User: How can a nanobody grip a surface where aromatic rings, which favor burial, lie among polar groups that need hydrogen-bond partners? The site is on RuvC, a bacterial crossover junction endodeoxyribonuclease.

Target: MIVAGIDPGLQNTGLAIVKKMDQSVELVQYHLVKNKQSDSFDARLKTIYDQIFDFFRSFRPDVVALEEVFYAKNAQVALKMGHARGVAILAAANSGIPVVEYSPREIKLSVTGNGNASKYQVQQMILKILGITEIPETFDITDAMAAAYCHSQRAKT

Starting nanobody: QVQLVESGGGLAQAGGSLRLSCAASGRSFIFFSMAWFRQPPGKEREFVAAGLSPGGKKYYADSVKGRFTISRDNAKNTVYLQMNSLKPEDTAVYYCAATLKYSARSPSDFEYWGQGTQVTVSS

Predicted starting complex, target first:
């Protein structure tokens, strides 16, 4: 089973692919979609969509895992996340790939055994689980890996 | 699918320079690790340089380190090999290769290959 994880963001969107084996999970690939603040809003959304769509064409995941948007206190942050998330879901739909969602607590629990783990604890654990020695540039990448891993552990094999 | 086309080969004198280009077709270029291999006359294909994706980490064979530089332009879907201080031993057919595998430097790790471009270095 090939699982994609996405951590949507207008500035940075994390992408990851893991492959579930009988008794292991392997990293297939990850990618960071980076936008410049100088780019227009529509150009940034197009870049996110185009790179996610190309990522799905390249790796052909069976499912996409996303973190649930539960609550945000800042309306502008919630709106920007919603735009990037909507674009990611649209790319999955156009690729014929189903989307599943997990709460932050579910993801943290699957990776660390602790539903209240910090982002740093999640990052350190997912890197160990996947056998990655180079620390990725941003938490967006490891958050995407964690979402994909969560589904790989919860999905019926 | 990706299609790879090398260019920029030819005849050079020892101490000279050449720049190889590899144009990739396809929208997936940014996800590929790209590499250059070469096949000297009568020898097996050998690793020259790689630019890995993600992260952009670069690796070079000891025989070319400090003389050759791999680079890429994602906007142009092109990978380059800048070859400086050329030696007659650099004479070979140079191949561009691509893979979606996370970490790769062996010929068996690469799924896509160009047709090759001849580089000949005279003394």
């Amino acid at each position: 089973m090939i699982v994609a994880g996405i951590d949507p963001g207008l500035q940075n969107t994390g992408l990851a692919i893991v492959k579930k084996m009988d008794q292991s999970v392997e990293l297939v690939q990850y990618h960071l979609v980076k936008n410049k603040q100088s780019d227009s809003f529509d150009a940034r959304l197009k870049t996110i969509y185009d790179q996610i769509f190309d990522f799905f064409r390249s790796f052909r995941p069976d499912v996409v895992a996303l973190e649930e948007v539960f609550y945000a206190k800042n309306a502008q942050v919630a709106l920007k996340m919603g735009h990037a998330r909507g674009v990611a879901i649209l790319a999955a739909a156009n690729s014929g790939i189903p989307v599943v969602e997990y709460s932050p607590r579910e993801i943290k629990l699957s990776v660390t055994g602790n539903g209240n783990a910090s982002k740093y604890q999640v990052q350190q654990m997912i890197l160990k689980i996947l056998g990655i020695t180079e620390i990725p540039e941003t938490f967006d990448i490891t958050d995407a890996m964690a979402a994909a891993y969560c589904h790989s552990q919860r999905a019926k094999t | 699918q990706v299609q790879l086309v090398e260019s920029g080969g030819g005849l050079a004198q020892a101490g000279g320079s050449l720049r190889l280009s590899c144009a990739a077709s396809g929208r997936s270029f940014i996800f590929f690790s790209m590499a250059w291999f070469r096949q000297p006359p009568g020898k097996e294909r050998e690793f020259v340089a790689a630019g890995l994706s993600p992260g952009g980490k670069k690796y070079y064979a000891d025989s070319v380190k400090g003389r050759f530089t791999i680079s890429r332009d994602n906007a142009k879907n092109t990978v380059y090999l800048q070859m400086n201080s050329l030696k007659p031993e650099d004479t070979a057919v140079y191949y561009c290769a691509a893979t979606l595998k996370y970490s790769a430097r062996s010929p068996s790790d690469f799924e896509y290959w160009g047709q090759g471009t001849q580089v000949t270095v005279s003394s």

Expert: It has to cover the rings while replacing the hydrogen bonds that polar groups make with water. Numbering each chain sequentially, the target offers a strand from E26 to H31, a helix bearing Q51, D54, F55, S58 and F59, and a loop from I132 to E134. All structures and binding effects here are estimates from models, untested by experiment. The best design so far serves as the parent sequence for each mutant.

User: What do S28->A and I30->H do in the binder's CDR1?

Expert: The pair is predicted to diminish binding. In the parent sequence, S28 hydrogen-bonds to target S58, and I30 rests against target H31 and Q51. Alanine has no hydroxyl and histidine is more polar than isoleucine, so either could be responsible, but the mutant has no reliable placement to inspect.

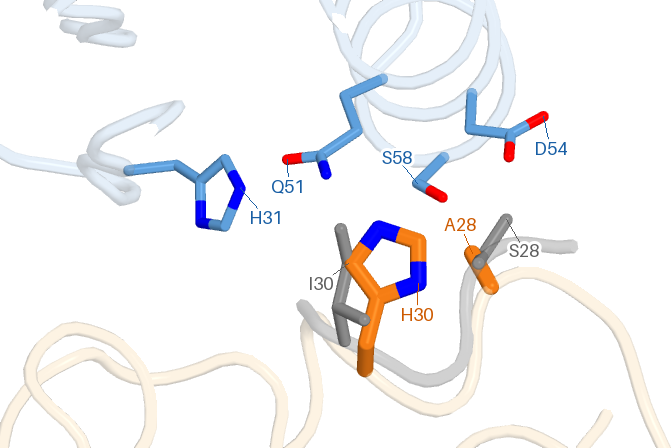
I30->H and S28->A near target H31, Q51, D54 and S58, with old side chains gray, new ones orange and target residues blue. Only one of the repeated predictions is pictured each time, with dashes for its possible hydrogen bonds; the discussion ignores those that don't recur across predictions.

User: What about I30->P and F31->K, with K57->N in CDR2?

Expert: Predicted binding is diminished, and the binding mode is uncertain. Binder F31 normally lies against target H31, D54, F55 and F59, while binder K57 forms a salt bridge with target E134. The mutant puts a charge in that aromatic patch, removes the bridging charge and constrains the backbone with proline. Any of these could hurt.

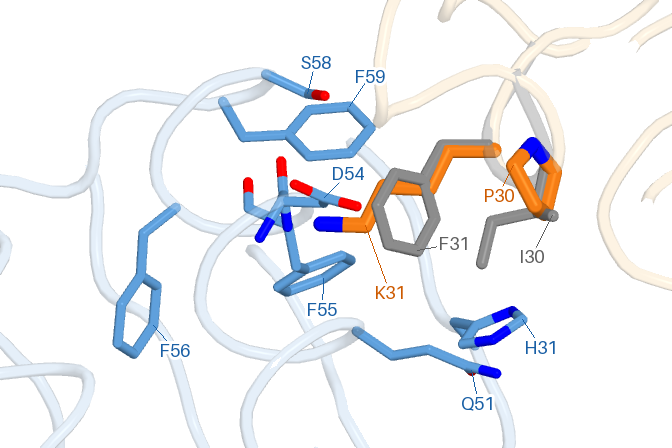
F31->K and I30->P laid onto the earlier pose, near target H31, D54, F55 and F59.

User: And I30->L, F31->Y, S53->Q and Y102->F together?

Expert: These are also expected to diminish binding, with no dependable model of the complex. In the parent sequence, binder I30 and F31 meet target H31, S53 makes a backbone hydrogen bond with target Q29, and Y102 contacts target L27 and Y30. Changed branching, an added hydroxyl or a longer side chain might spoil a close fit.

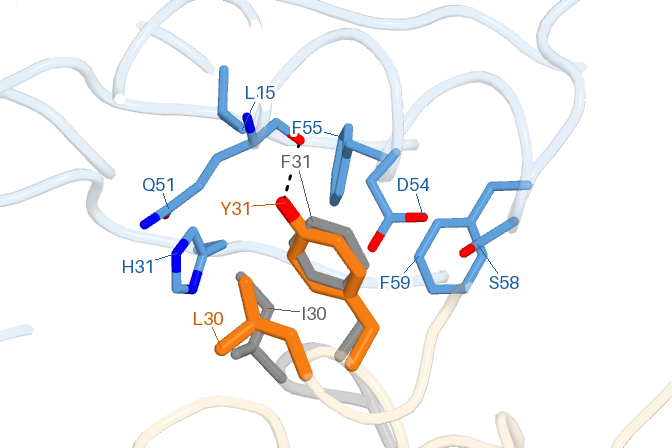
F31->Y and I30->L beside target H31, Q51, F55 and F59.

User: What does Y102->F in CDR3 do alone?

Expert: Predicted binding is essentially unchanged, so the parent sequence stays. Phenylalanine covers target L27 and Y30 just as tyrosine does. The hydroxyl seems dispensable, which points to the other substitutions as the likelier cause of the previous loss.

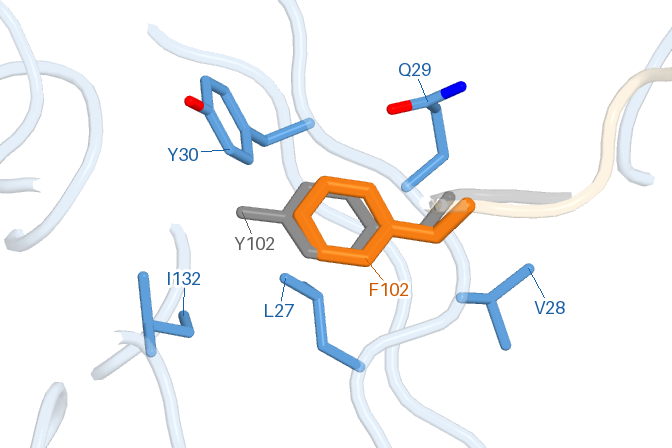
Y102->F beside target L27, V28, Q29, Y30 and I132.

User: How do S53->A and P54->S in CDR2 fare?

Expert: They are predicted to boost binding, and both enter the parent sequence. Binder position 53 loses its backbone hydrogen bond with target Q29 and now only grazes it. However, where proline simply leaned on target Q29 and Y30, binder S54 hydrogen-bonds to the Y30 backbone while still touching that residue. Binder Y102 also gains a backbone-to-backbone bond with target V28, and binder Y59 bonds to target E134. Better pairing with the strand may explain the gain, though neither substitution is tested alone.

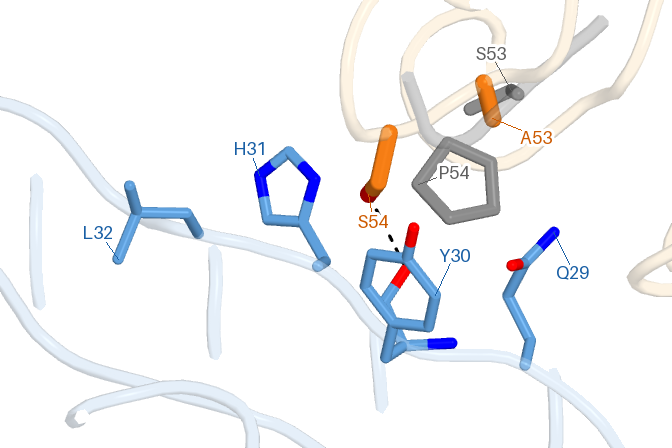
P54->S and S53->A along target Q29, Y30, H31 and L32.

User: What happens with F31->K and S54->N?

Expert: Modeled binding diminishes sharply, and no trustworthy pose emerges. The binder gives up the F31 ring against target F55 and F59, along with the serine that bonds to the target Y30 backbone. Both mutants carrying K31 lose ground, consistent with a cost for burying charge, but both contain other substitutions.

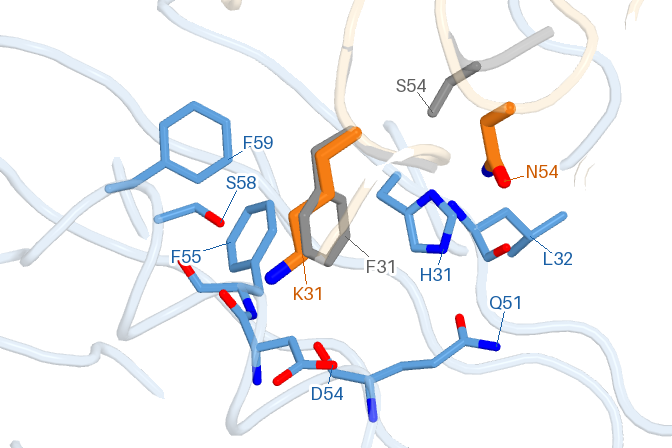
F31->K and S54->N laid onto the earlier pose, near target H31, L32, F55 and F59.

User: What about K101->M and Y102->Q in CDR3?

Expert: The predictions show no real difference, and neither is kept. Binder position 101 only skims target V28 and Q29 with either side chain. Q102 loses tyrosine's contact with target L27, but keeps the V28 backbone bond and Y30 contact and adds a hydrogen bond to Q29. That polar contact may offset the missing ring.

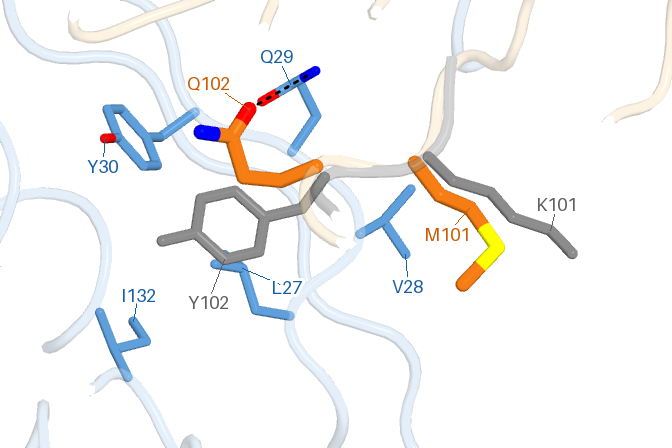
Y102->Q and K101->M beside target L27, V28, Q29 and Y30.

User: Does E111->A in CDR3 change anything?

Expert: Expected binding holds steady, as does the parent sequence. Neither glutamate nor alanine has a lasting contact with the target, so this charge appears to contribute little.

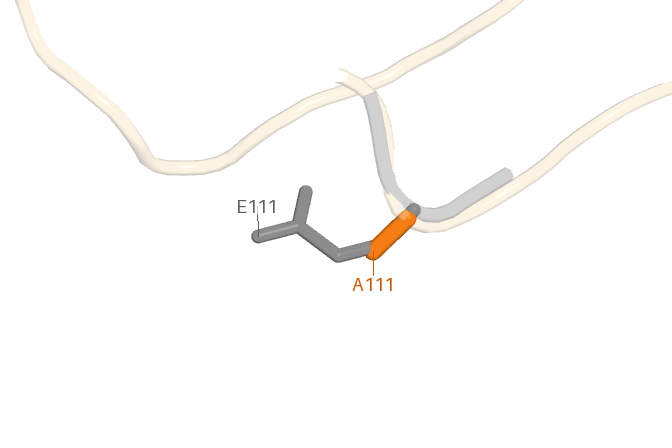
E111->A, with no target residue close enough to draw.

User: And S28->T in CDR1?

Expert: It is predicted to be neutral and is not adopted. Threonine rests against target S58 instead of hydrogen-bonding to it. Binder R27 gains a salt bridge with target D54, and binder Y102 reaches target I132, but binder S54 and Y59 lose their bonds to target Y30 and E134. These changes may cancel.

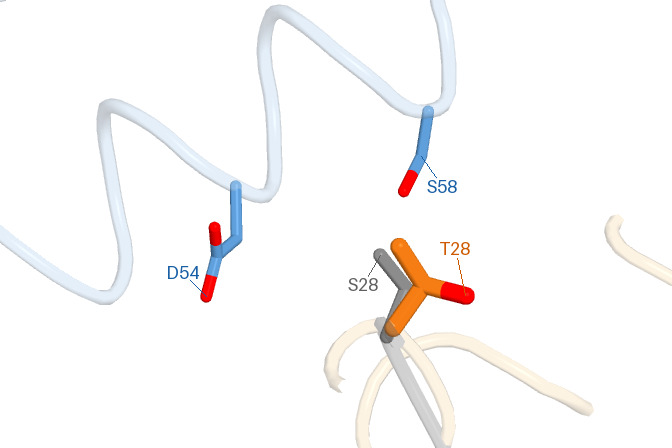
S28->T near target D54 and S58.

User: What does S106->R do in CDR3?

Expert: Predicted binding stays about level, so serine remains. Neither side chain makes steady contact with the target, leaving the added charge without a partner there.

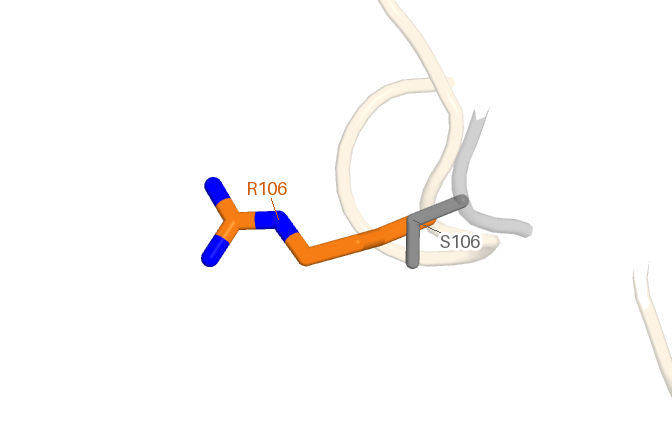
S106->R, with no target residue near enough to show.

User: Suppose S28->T is combined with F32->Y, L52->T and P107->E?

Expert: Together they are predicted to boost binding, and all four are carried forward. Binder T28 trades serine's bond to target S58 for contact with D54. Binder R27 leaves the like-charged target R57 and forms a salt bridge with D54, while binder Y59 loses its bond to target E134. Positions 32, 52 and 107, one in each binder CDR, have no steady target contacts. Since S28->T alone is neutral, they may help by shaping the loops, but the contacts do not establish this.

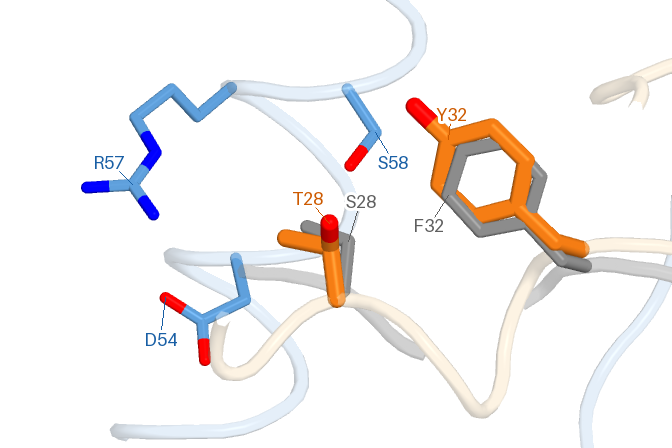
S28->T and F32->Y, with target D54, R57 and S58.

User: What about S33->D in CDR1?

Expert: A boost in binding is predicted, and D33 joins the parent sequence. Serine hardly reaches target Q29, whereas aspartate hydrogen-bonds to it. A carboxylate is a good acceptor for the glutamine amide, which plausibly explains the gain. Binder S54 also exchanges its bond to the target Y30 backbone for bonds to the Y30 side chain and E134. Binder Y102 gains contact with target I132, while binder T28 leaves target D54.

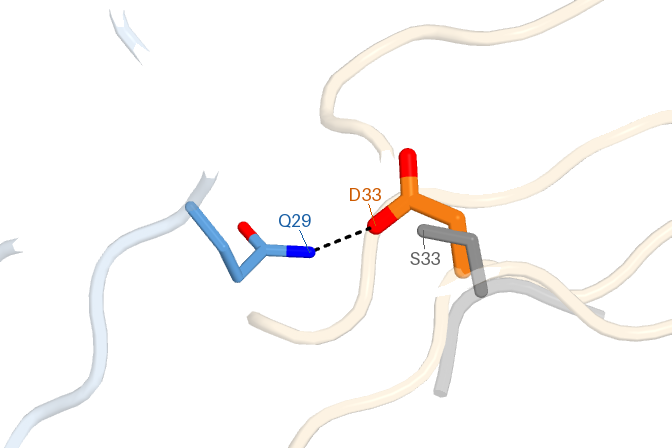
S33->D beside target Q29.

User: And D33->S with T52->S?

Expert: This mutant is predicted to diminish binding greatly. The bond from binder position 33 to target Q29 disappears, and binder Y102 loses contact with target Q29 and E134. Position 52 only brushes target E134 either way. The result supports a role for aspartate, although the drop exceeds its earlier gain, so T52->S may contribute.

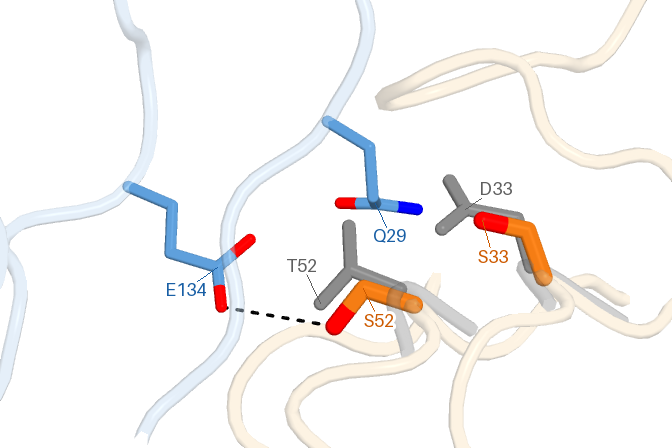
D33->S and T52->S near target Q29 and E134.

User: How about K58->T in CDR2, with S103->G and D109->E in CDR3?

Expert: The three are expected to boost binding and become part of the parent sequence. None holds a contact with the target before or after. Elsewhere, binder L100 gains a backbone hydrogen bond with target Q29, and binder S54 returns to the target Y30 backbone, releasing the Y30 side chain and E134. The loops may settle better along the strand, but no single substitution can be credited.

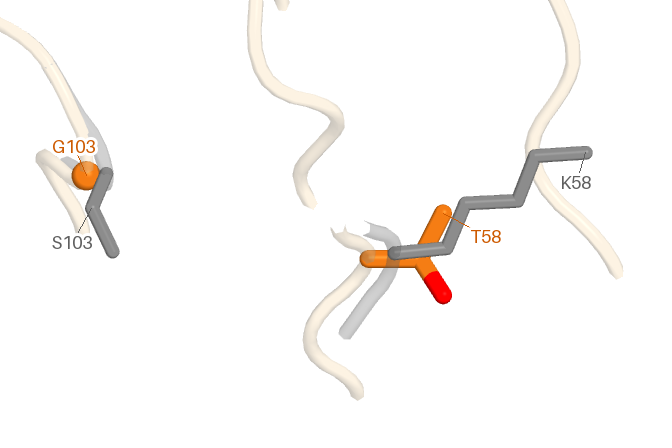
K58->T and S103->G, with no target residue within drawing range.

User: What does R27->I do in CDR1?

Expert: It leaves predicted binding about the same and is not retained. Isoleucine loses arginine's salt bridge with target D54 and finds no replacement, and binder I30 slips off target Q51. A new bridge between binder K101 and target E26 may compensate, or the original bridge may be worth little.

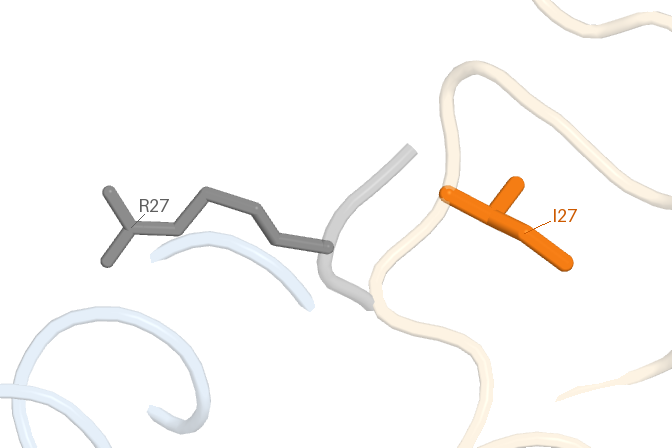
R27->I with the old binder laid onto the new pose and no target residue close enough to draw.

User: And S54->W in CDR2?

Expert: Tryptophan is predicted to diminish binding substantially. It spreads across target Y30, H31, L32 and K34, but loses serine's hydrogen bond to the Y30 backbone. Broader contact apparently cannot make up for displacing a small polar group that fits against the strand.

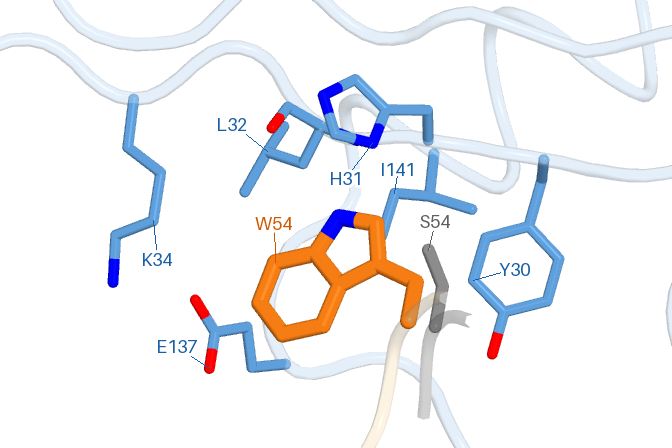
S54->W among target Y30, H31, L32 and K34.

User: What about G55->Y in CDR2 with L100->D in CDR3?

Expert: Computed binding is strongly diminished, and the mutant cannot be placed reliably. Binder G55 lies just within reach of target Y30 and E134, where tyrosine might crowd the loop. Binder L100 sits against target S58 and F59, where aspartate would replace a nonpolar contact with a charge. Either could explain the loss.

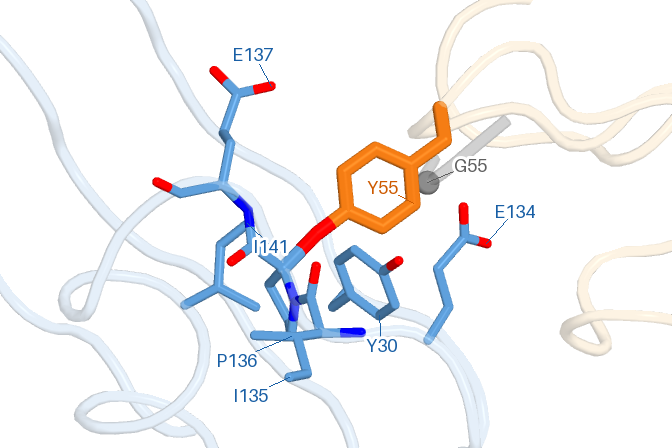
G55->Y near target Y30, E134, I135 and P136.

User: Which design is best overall, and what does this target want?

Expert: The best is the parent sequence completed by K58->T, S103->G and D109->E, which also carries S28->T, F32->Y, S33->D, L52->T, S53->A, P54->S and P107->E. It is predicted to bind far better than the starting nanobody, with a confidently modeled interface.

Best design: QVQLVESGGGLAQAGGSLRLSCAASGRTFIFYDMAWFRQPPGKEREFVAAGTASGGKTYYADSVKGRFTISRDNAKNTVYLQMNSLKPEDTAVYYCAATLKYGARSESEFEYWGQGTQVTVSS

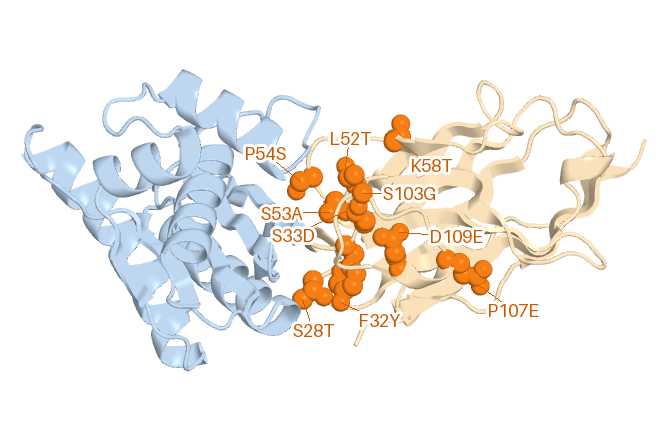
The final complex, with the target pale blue, the binder pale orange and side chains that differ from the start as orange spheres.

The predictions favor nonpolar side chains over the target's aromatic patch: binder I30 against H31 and Q51, F31 against H31, F55 and F59, and L100 against S58 and F59. Along the target strand they favor well-placed hydrogen bonds, with an acceptor such as binder D33 for target Q29 and a small hydroxyl such as binder S54 for the Y30 backbone. Backbone bonds from binder F31 and L100 to target Q29, and from binder Y102 to target V28, complete the grip.

Binder position 102 tolerates phenylalanine, or glutamine alongside M101, and the R27 salt bridge appears optional. The predictions argue against bulk at binder position 54 and against giving up D33. More tentatively, because those substitutions come only in combinations, they disfavor a large residue at binder position 55 and charges at 31 or 100.